The target is a DUF4198 domain-containing protein from the Sinorhizobium/Ensifer group.

Target sequence: MLKPEREPALIALEFDNGYWSEGADRKWLNKPKNAVPGARRATRTIKNSIALIQAHDTLPAFPPQTLQIVPLDNPIGLKPGATYRIRVLFEGKPLEGKEIMLDYAGLPELVSAKTDAKGEAEVTLRNAGLNVLAVSHDVPLEGSSAADETGYTATLTFVAEPHVDE

Starting minibinder sequence: SEEVYRFTIDVNAALADRLRRRRGLPFPDVVSVELRDGRPVLVVYLPDGSRAVFPLDRPGDDARVTVRAIYLD

Structure prediction before any mutation:
């Protein structure tokens, strides 16, 4: 198991979960569309994640990911009920009109207001411990025999009060 | 500074039994990364509300998972 030499400020993960196709019988197969006879639809699935581990007076620079949730205010140290701002970026540009799932680990149906023209939303901190924010974005994939769309997901995770557990 | 790691992992094969119990979307909705005992792990959230945790310990030529660790300097 690979272990960093010291505690990072953040960890970014990208996971290509491949192609999935819905067959004529409505069952999903882990295959591209052109490999599933009578496929009704298919998606390429790309999963992004960033864990913010520590931040001091300023947030660390977030590495680019195709879809990402970036905090504009440091959420570490906030208590449940406090607000902080986030921005959703797609291909490095603000993504307007997206609801953020605010507590994916606990209440996955709980969503924010939609992001504005700057890709921003003010969100409420849900948990003293682990917080998992999530967003999804589906993009049509033109001219491909393998899939009709690419489905992106992104998470932002952090522990709001990292020293409260004994 | 940053460190970059690449891993080969087959999440769908590892979860095949749990995925076969579902109708609809058999692939995971979202993933997160967590730091556990100083090591990054992949957390897969399944549509039934459960989750699975995978260690990131098998580097591979045909990597599906890329991890970047960013440090305060």
């Amino acid at each position: 198991m690979l272990k960093p030499e010291r505690e990072p400020a953040l960890i970014a993960l990208e996971f290509d979960n491949g192609y999935w196709s819905e067959g004529a019988d409505r069952k999903w197969l882990n295959k591209p569309k052109n490999a599933v006879p009578g496929a009704r639809r298919a998606t390429r699935t790309i999963k992004n994640s960033i864990a913010l581990i520590q931040a001091h007076d300023t947030l660390p620079a977030f590495p680019p990911q195709t879809l990402q949730i970036v905090p504009l205010d440091n959420p570490i140290g906030l208590k449940p009920g406090a607000t902080y701002r986030i921005r959703v970026l797609f291909e490095g540009k603000p993504l307007e009109g997206k609801e953020i799932m605010l507590d994916y680990a606990g209440l996955p149906e709980l969503v924010s207001a939609k992001t504005d023209a700057k890709g921003e939303a003010e969100v409420t901190l849900r948990n003293a411990g682990l917080n998992v924010l999530a967003v999804s974005h589906d993009v049509p994939l033109e001219g491909s025999s393998a899939a009709d769309e690419t489905g992106y997901t992104a998470t932002l995770t952090f522990v709001a009060e990292p020293h409260v557990d004994e | 500074s940053e460190e970059v790691y690449r891993f080969t992992i087959d999440v769908n094969a590892a979860l095949a039994d749990r995925l076969r119990r579902r109708r609809g979307l058999p692939f995971p909705d979202v993933v997160s990364v967590e730091l556990r005992d100083g090591r990054p792990v992949l957390v897969v959230y399944l549509p039934d509300g459960s989750r699975a945790v995978f260690p990131l310990d098998r580097p591979g030529d045909d990597a599906r998972v890329t991890v970047r660790a960013i440090y305060l300097d």

All structures and binding outcomes described here are computed, not measured.

## Variant 1: positions 30 and 42

The starting design is the first baseline, and the edits are V to I at position 30 and L to I at position 42. Both sit in binder strands, V30 against target Y104, T153 and T155, and L42 against target L13.

The variant is predicted to bind about as well, so the baseline stays. I30 trades target T155 for A134, and I42 still meets L13. Both sites seem to accept a similar hydrophobic side chain without benefit.

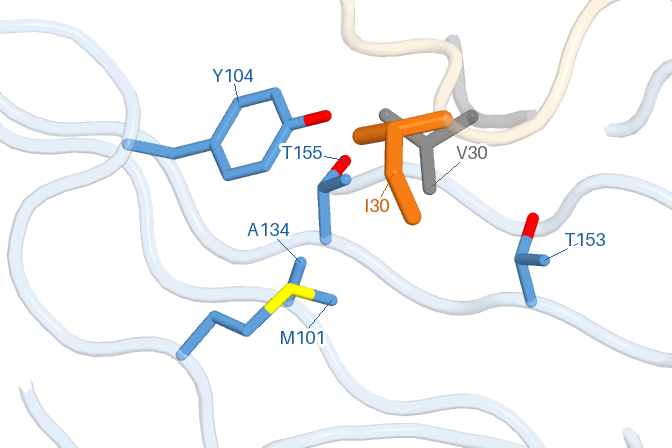
V to I at position 30 near target Y104, A134, T153 and T155, with the old side chain gray, the new one orange and target residues blue. Here and below, any dashes link polar atoms that lie close in one sampled model; some don't hold up in repeat predictions, and the text doesn't count them.

## Variant 2: positions 5 and 57

The edits are Y to Q at position 5, in the first strand, and D to M at position 57, in a loop. Y5 touches target L2, and D57 touches target M1.

Predicted binding is essentially unchanged, and neither edit is kept. Q5 meets target M1 and hydrogen-bonds to the L2 backbone, while M57 makes no lasting contact. The original contacts appear replaceable.

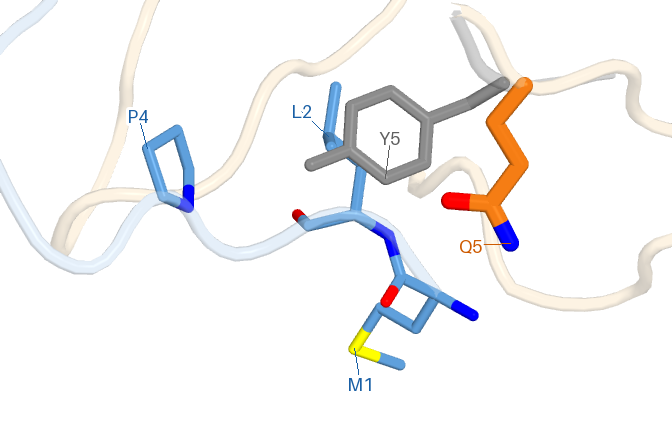
Y to Q at position 5, beside target M1, L2 and P4.

## Variant 3: positions 39 and 65

This variant changes R to K at position 39 and V to I at position 65, both in strands. R39 lies against target K3, and V65 against target L13 and F15.

The prediction stays level, leaving the baseline in place. K39 only grazes target K3, and I65 has the same hydrophobic partners as valine, so its extra carbon probably adds little.

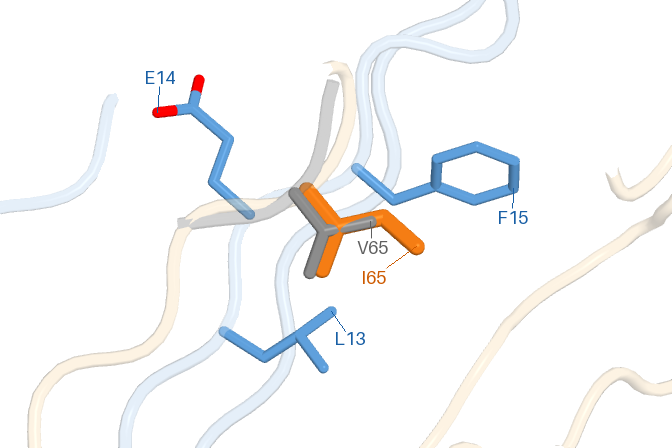
V to I at position 65, with target L13, E14 and F15.

## Variant 4: positions 12 and 39

Here the edits are N to H at position 12 and R to F at position 39. From the binder's helix, N12 hydrogen-bonds to target N17 and N30 and touches W20. R39 contacts target K3.

This pair is predicted to bind neither better nor worse and is dropped. H12 keeps target W20 but loses the hydrogen bonds, while F39 spreads across M1, L2 and K3. A loss and a gain may cancel, or both may be small.

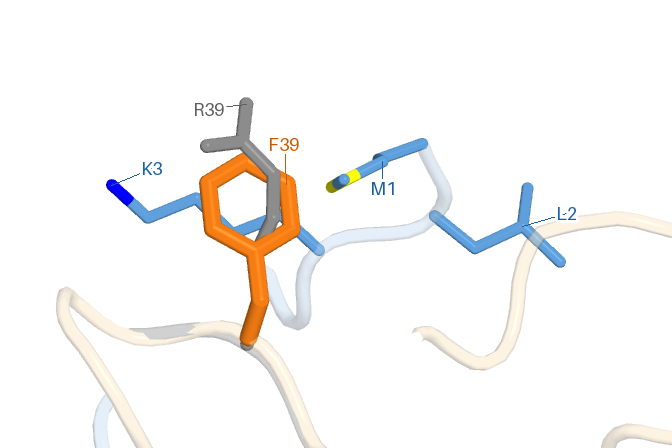
R to F at position 39, alongside target M1, L2 and K3.

## Variant 5: positions 12 and 67

The edits are N to L at position 12 and V to M at position 67. N12 has its contacts with target N17, W20 and N30, and V67, in the last strand, rests on target L13.

Predicted binding is about the same, and the baseline holds. L12 retains only target W20, and M67 switches to I11. The asparagine's hydrogen bonds look dispensable in this baseline.

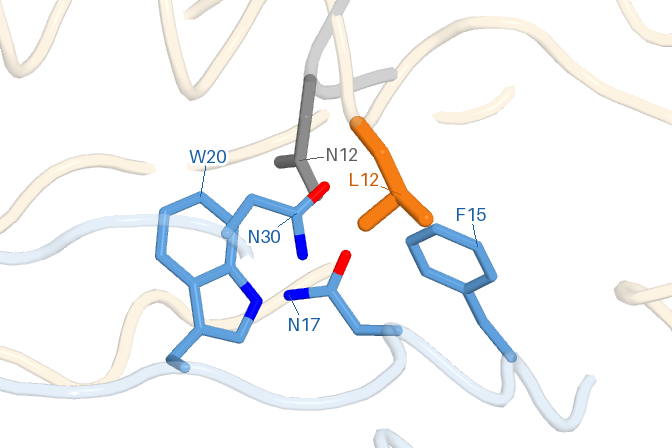
N to L at position 12, among target F15, N17, W20 and N30.

## Variant 6: positions 27 and 40

The edits are F to R at position 27 and P to A at position 40. Loop residue F27 sits against target W20, W28 and T45, and strand residue P40 touches target P4.

The variant is predicted to bind better and becomes the baseline. R27 occupies a different site, touching target M101 and forming a salt bridge with E109. Binder L25 and P26 leave the target's tryptophans, while helix residues L19 and R23 now cover them. A40 touches target L2 and makes a backbone hydrogen bond with it, plausibly helped by the amide hydrogen that proline lacks. Either edit, or both, could explain the gain.

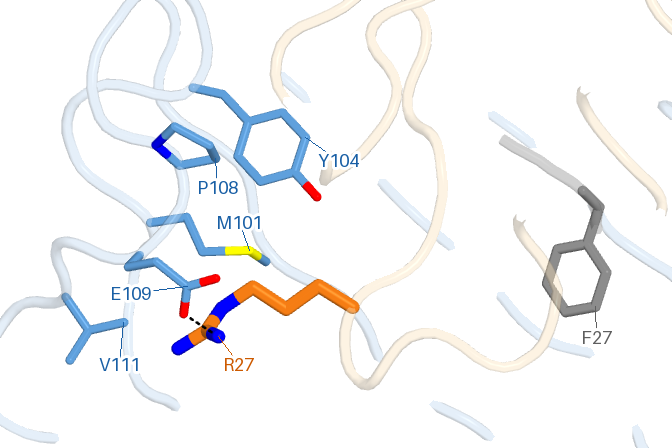
F to R at position 27 near target M101, Y104, P108 and E109, with the old binder laid onto the new pose.

## Variant 7: positions 64 and 69

Next come R to P at position 64 and A to L at position 69. Loop residue R64 touches target F15 and hydrogen-bonds to the backbone of D16 and N17. A69, in the last strand, only skims target P8 and L10.

Together they are predicted to bind better, and both join the baseline. P64 keeps target F15 and the backbone-to-backbone bond with D16, and its ring may stiffen the approach to the strand. L69 reaches target L2, P4 and I11, probably filling hydrophobic space that alanine leaves open. Binder R27 exchanges its salt bridge for a hydrogen bond to the target P108 backbone, so that bridge seems optional. The two edits' contributions cannot be separated.

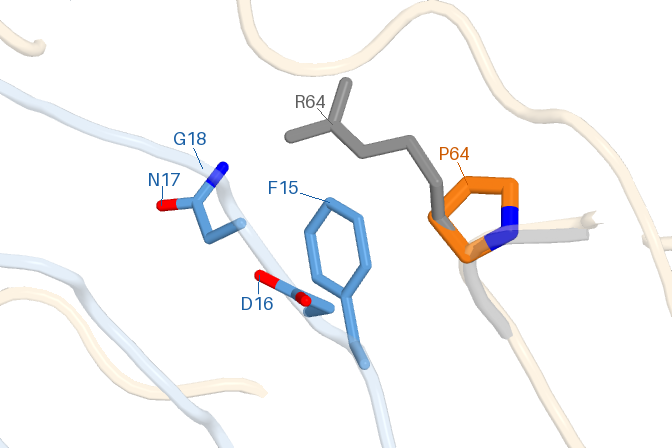
R to P at position 64, next to target F15, D16 and N17.

## Variant 8: positions 57 and 64

The edits are D to H at position 57 and P to R at position 64. D57 touches target M1, while P64 meets target F15 and bonds to the D16 backbone.

The result is predicted to bind worse and is discarded. H57 still touches target M1, and R64 even adds a salt bridge with D16, although binder R20 loses target W28. The local contacts do not explain the decline. Since position 57 tolerates methionine in variant 2, losing proline's rigidity is a reasonable suspect, but histidine may contribute.

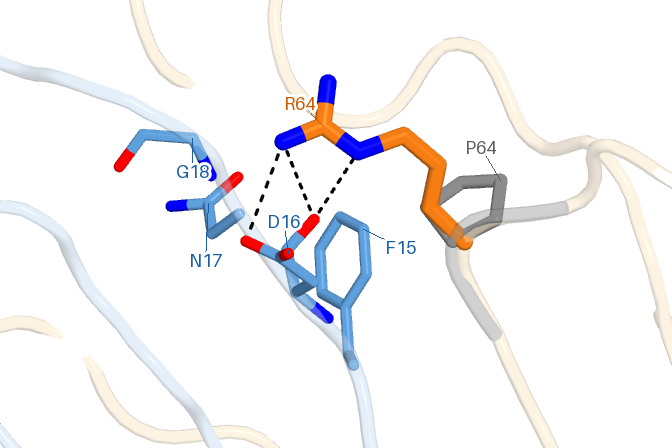
P to R at position 64, with target F15, D16 and N17.

## Variant 9: positions 34 and 69

This variant makes two strand edits, E to W at position 34 and L to D at position 69. E34 lightly brushes target L130, V132 and T157, and L69 nestles among target L2, P4 and I11.

It is predicted to bind far worse, and the baseline stands. No reliable bound structure emerges, so the new contacts are unknown. Burying aspartate's charge among hydrophobic residues would be costly, and the bulky tryptophan could also crowd the interface.

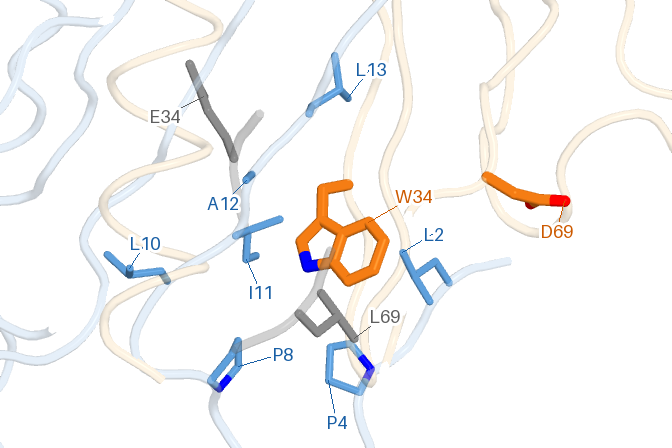
L to D at position 69 and E to W at position 34, with the variant laid onto the earlier design's pose and target L2, P4 and I11 among the residues drawn.

## Variant 10: positions 12 and 72

The edits are N to L at position 12 and L to Y at position 72. N12 hydrogen-bonds to target N17 and N30 and touches W20. L72, in the terminal loop, contacts target A9 and Q54.

The pair is predicted to bind far worse and is not carried forward. Y72 gains contacts along target A55, H56, T58, L59 and P60, but the binder shifts. L12 has no stable partner, and binder I9, V11 and L19 lose target F15 or W20. Leucine at 12 is tolerated in variant 5, so tyrosine may be pulling the binder out of place, though that comparison involves an older baseline.

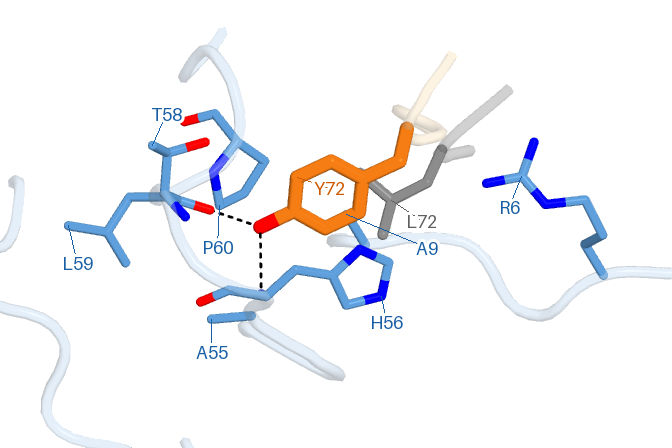
L to Y at position 72, near target R6, A9, H56, L59 and P60.

## Variant 11: positions 39 and 70

The strand edits here are R to V at position 39 and I to V at position 70. R39 touches target M1 and K3. I70 contacts target L10 and P63 and forms backbone hydrogen bonds with A9 and L10.

Predicted binding hardly moves, so the baseline remains. Both valines preserve these contacts, suggesting that neither site needs the longer side chain.

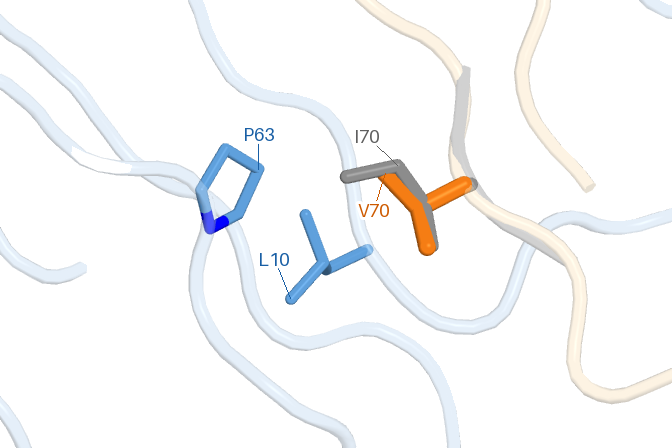
I to V at position 70, beside target L10 and P63.

## Variant 12: positions 16 and 24

The edits are A to E at position 16 and G to L at position 24, both in the helix. Neither original residue has a persistent target contact.

The variant is predicted to bind about equally well and is set aside. Neither replacement engages the target, which probably explains why the added charge and bulk matter so little.

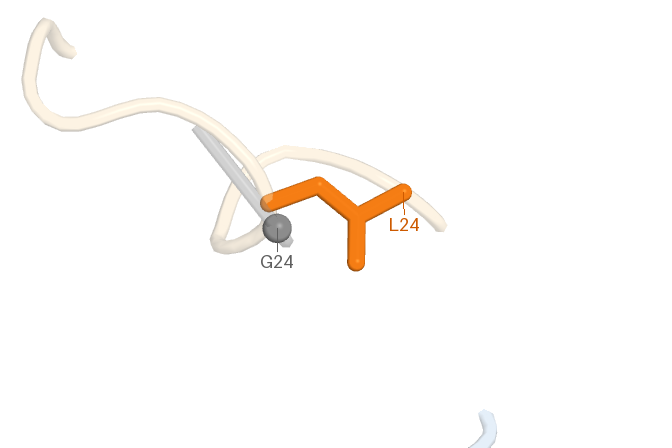
G to L at position 24, with no target residue close enough to draw.

## Variant 13: positions 13 and 28

The edits are A to R at position 13 and P to R at position 28. Helix residue A13 has no regular target partner. Loop residue P28 touches target S136 and T153, and its backbone hydrogen-bonds to Y104.

No clear change in binding is predicted, and the baseline is retained. R13 stays unengaged, while R28 gives up target S136 and forms a salt bridge with D138. That bridge may only repay the cost of removing charged groups from water and loosening the loop.

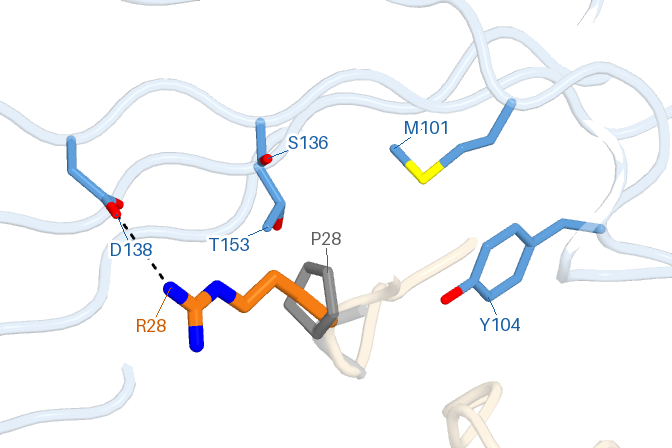
P to R at position 28, near target Y104, S136, D138 and T153.

## Variant 14: positions 12 and 35

This variant changes N to F at position 12 and L to Y at position 35. N12 bonds to target N17 and N30 beside W20, and strand residue L35 contacts target P4, I11 and I53.

It is predicted to bind worse, so neither edit stays. F12 touches target N17 and W20 without the hydrogen bonds, and Y35 adds E7 and P8. Elsewhere, binder L19 loses target W20, and binder R27 loses M101 and its bond to P108. Either ring may displace its neighbors. Lost hydrogen bonds alone are a weak explanation, given variants 4 and 5.

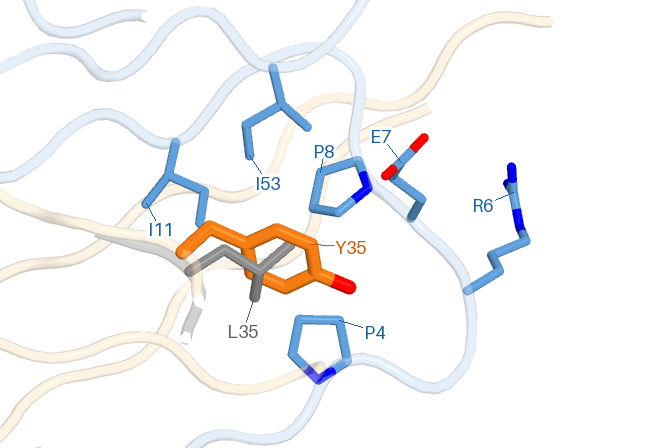
L to Y at position 35, among target P4, E7, P8, I11 and I53.

## Variant 15: positions 29 and 69

The edits are D to E at position 29 and L to I at position 69. Loop residue D29 holds target K47 through a salt bridge and a backbone hydrogen bond. L69 contacts target L2, P4 and I11.

Predicted binding is comparable, and the baseline continues. E29 keeps both bonds to target K47, and I69 swaps I11 for P8. Preserving charge at one site and hydrophobic bulk at the other appears sufficient.

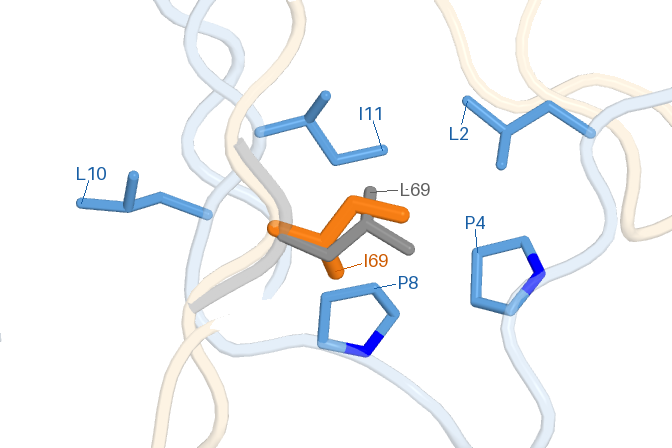
L to I at position 69, with target L2, P4, P8 and I11.

## Variant 16: positions 31 and 70

The edits are V to T at position 31 and I to T at position 70, both in strands. V31 touches target K47, and its backbone bonds to T155. I70 meets target L10 and P63 and pairs with the A9 and L10 backbone.

The variant is predicted to bind much like the baseline, which is kept. T31 adds a backbone bond to target S49 as binder V33 loses its own. T70 sheds the side-chain contacts but retains the strand pairing, suggesting that the backbone matters more there.

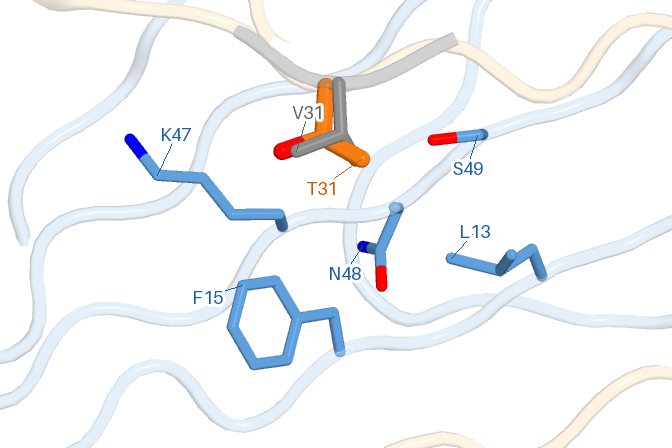
V to T at position 31, near target L13, F15, K47 and S49.

## What the target wants

The best design comes from variant 7 and is predicted to bind far better than the start, with a confidently modelled interface. It carries F to R at position 27, P to A at position 40, R to P at position 64 and A to L at position 69.

Final sequence: SEEVYRFTIDVNAALADRLRRRRGLPRPDVVSVELRDGRAVLVVYLPDGSRAVFPLDRPGDDAPVTVRLIYLD

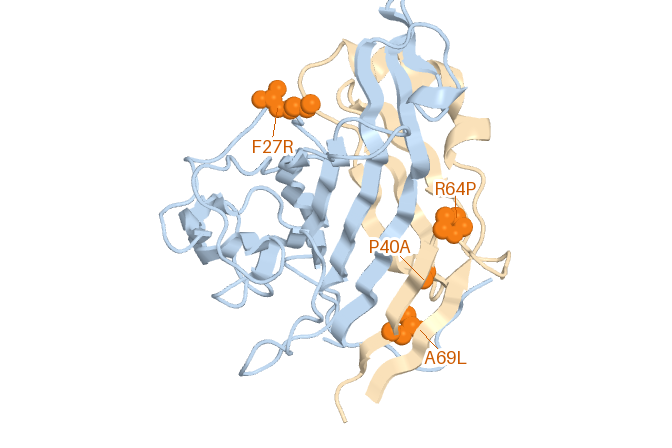
The final complex, with the target pale blue, the binder pale orange and side chains that differ from the start as orange spheres.

The predictions favor a binder that pairs its backbone with the target's strand from A9 to D16, here through positions 64, 66, 68 and 70. Aliphatic side chains at binder positions 33, 35, 42, 65 and 67 cover the hydrophobic surface around target I11 and L13. Binder positions 29 to 33 run along target K47, S49 and T155, with an acidic residue at 29 facing K47, while the helix covers target W20 and W28.

The favored additions, each tested in a pair, are arginine at 27 toward target M101 and P108, alanine at 40 bonding to the L2 backbone, proline at 64, and leucine or isoleucine at 69 against target L2 and P4. Binder positions 13, 16, 24, 39 and 70 look permissive.

The predictions argue against charge at 69, arginine at 64, and large aromatics at 12, 34, 35 or 72, although none of these is tested alone. They also give little reason to chase an extra salt bridge or a wider local contact, especially if it disturbs the rest of the interface.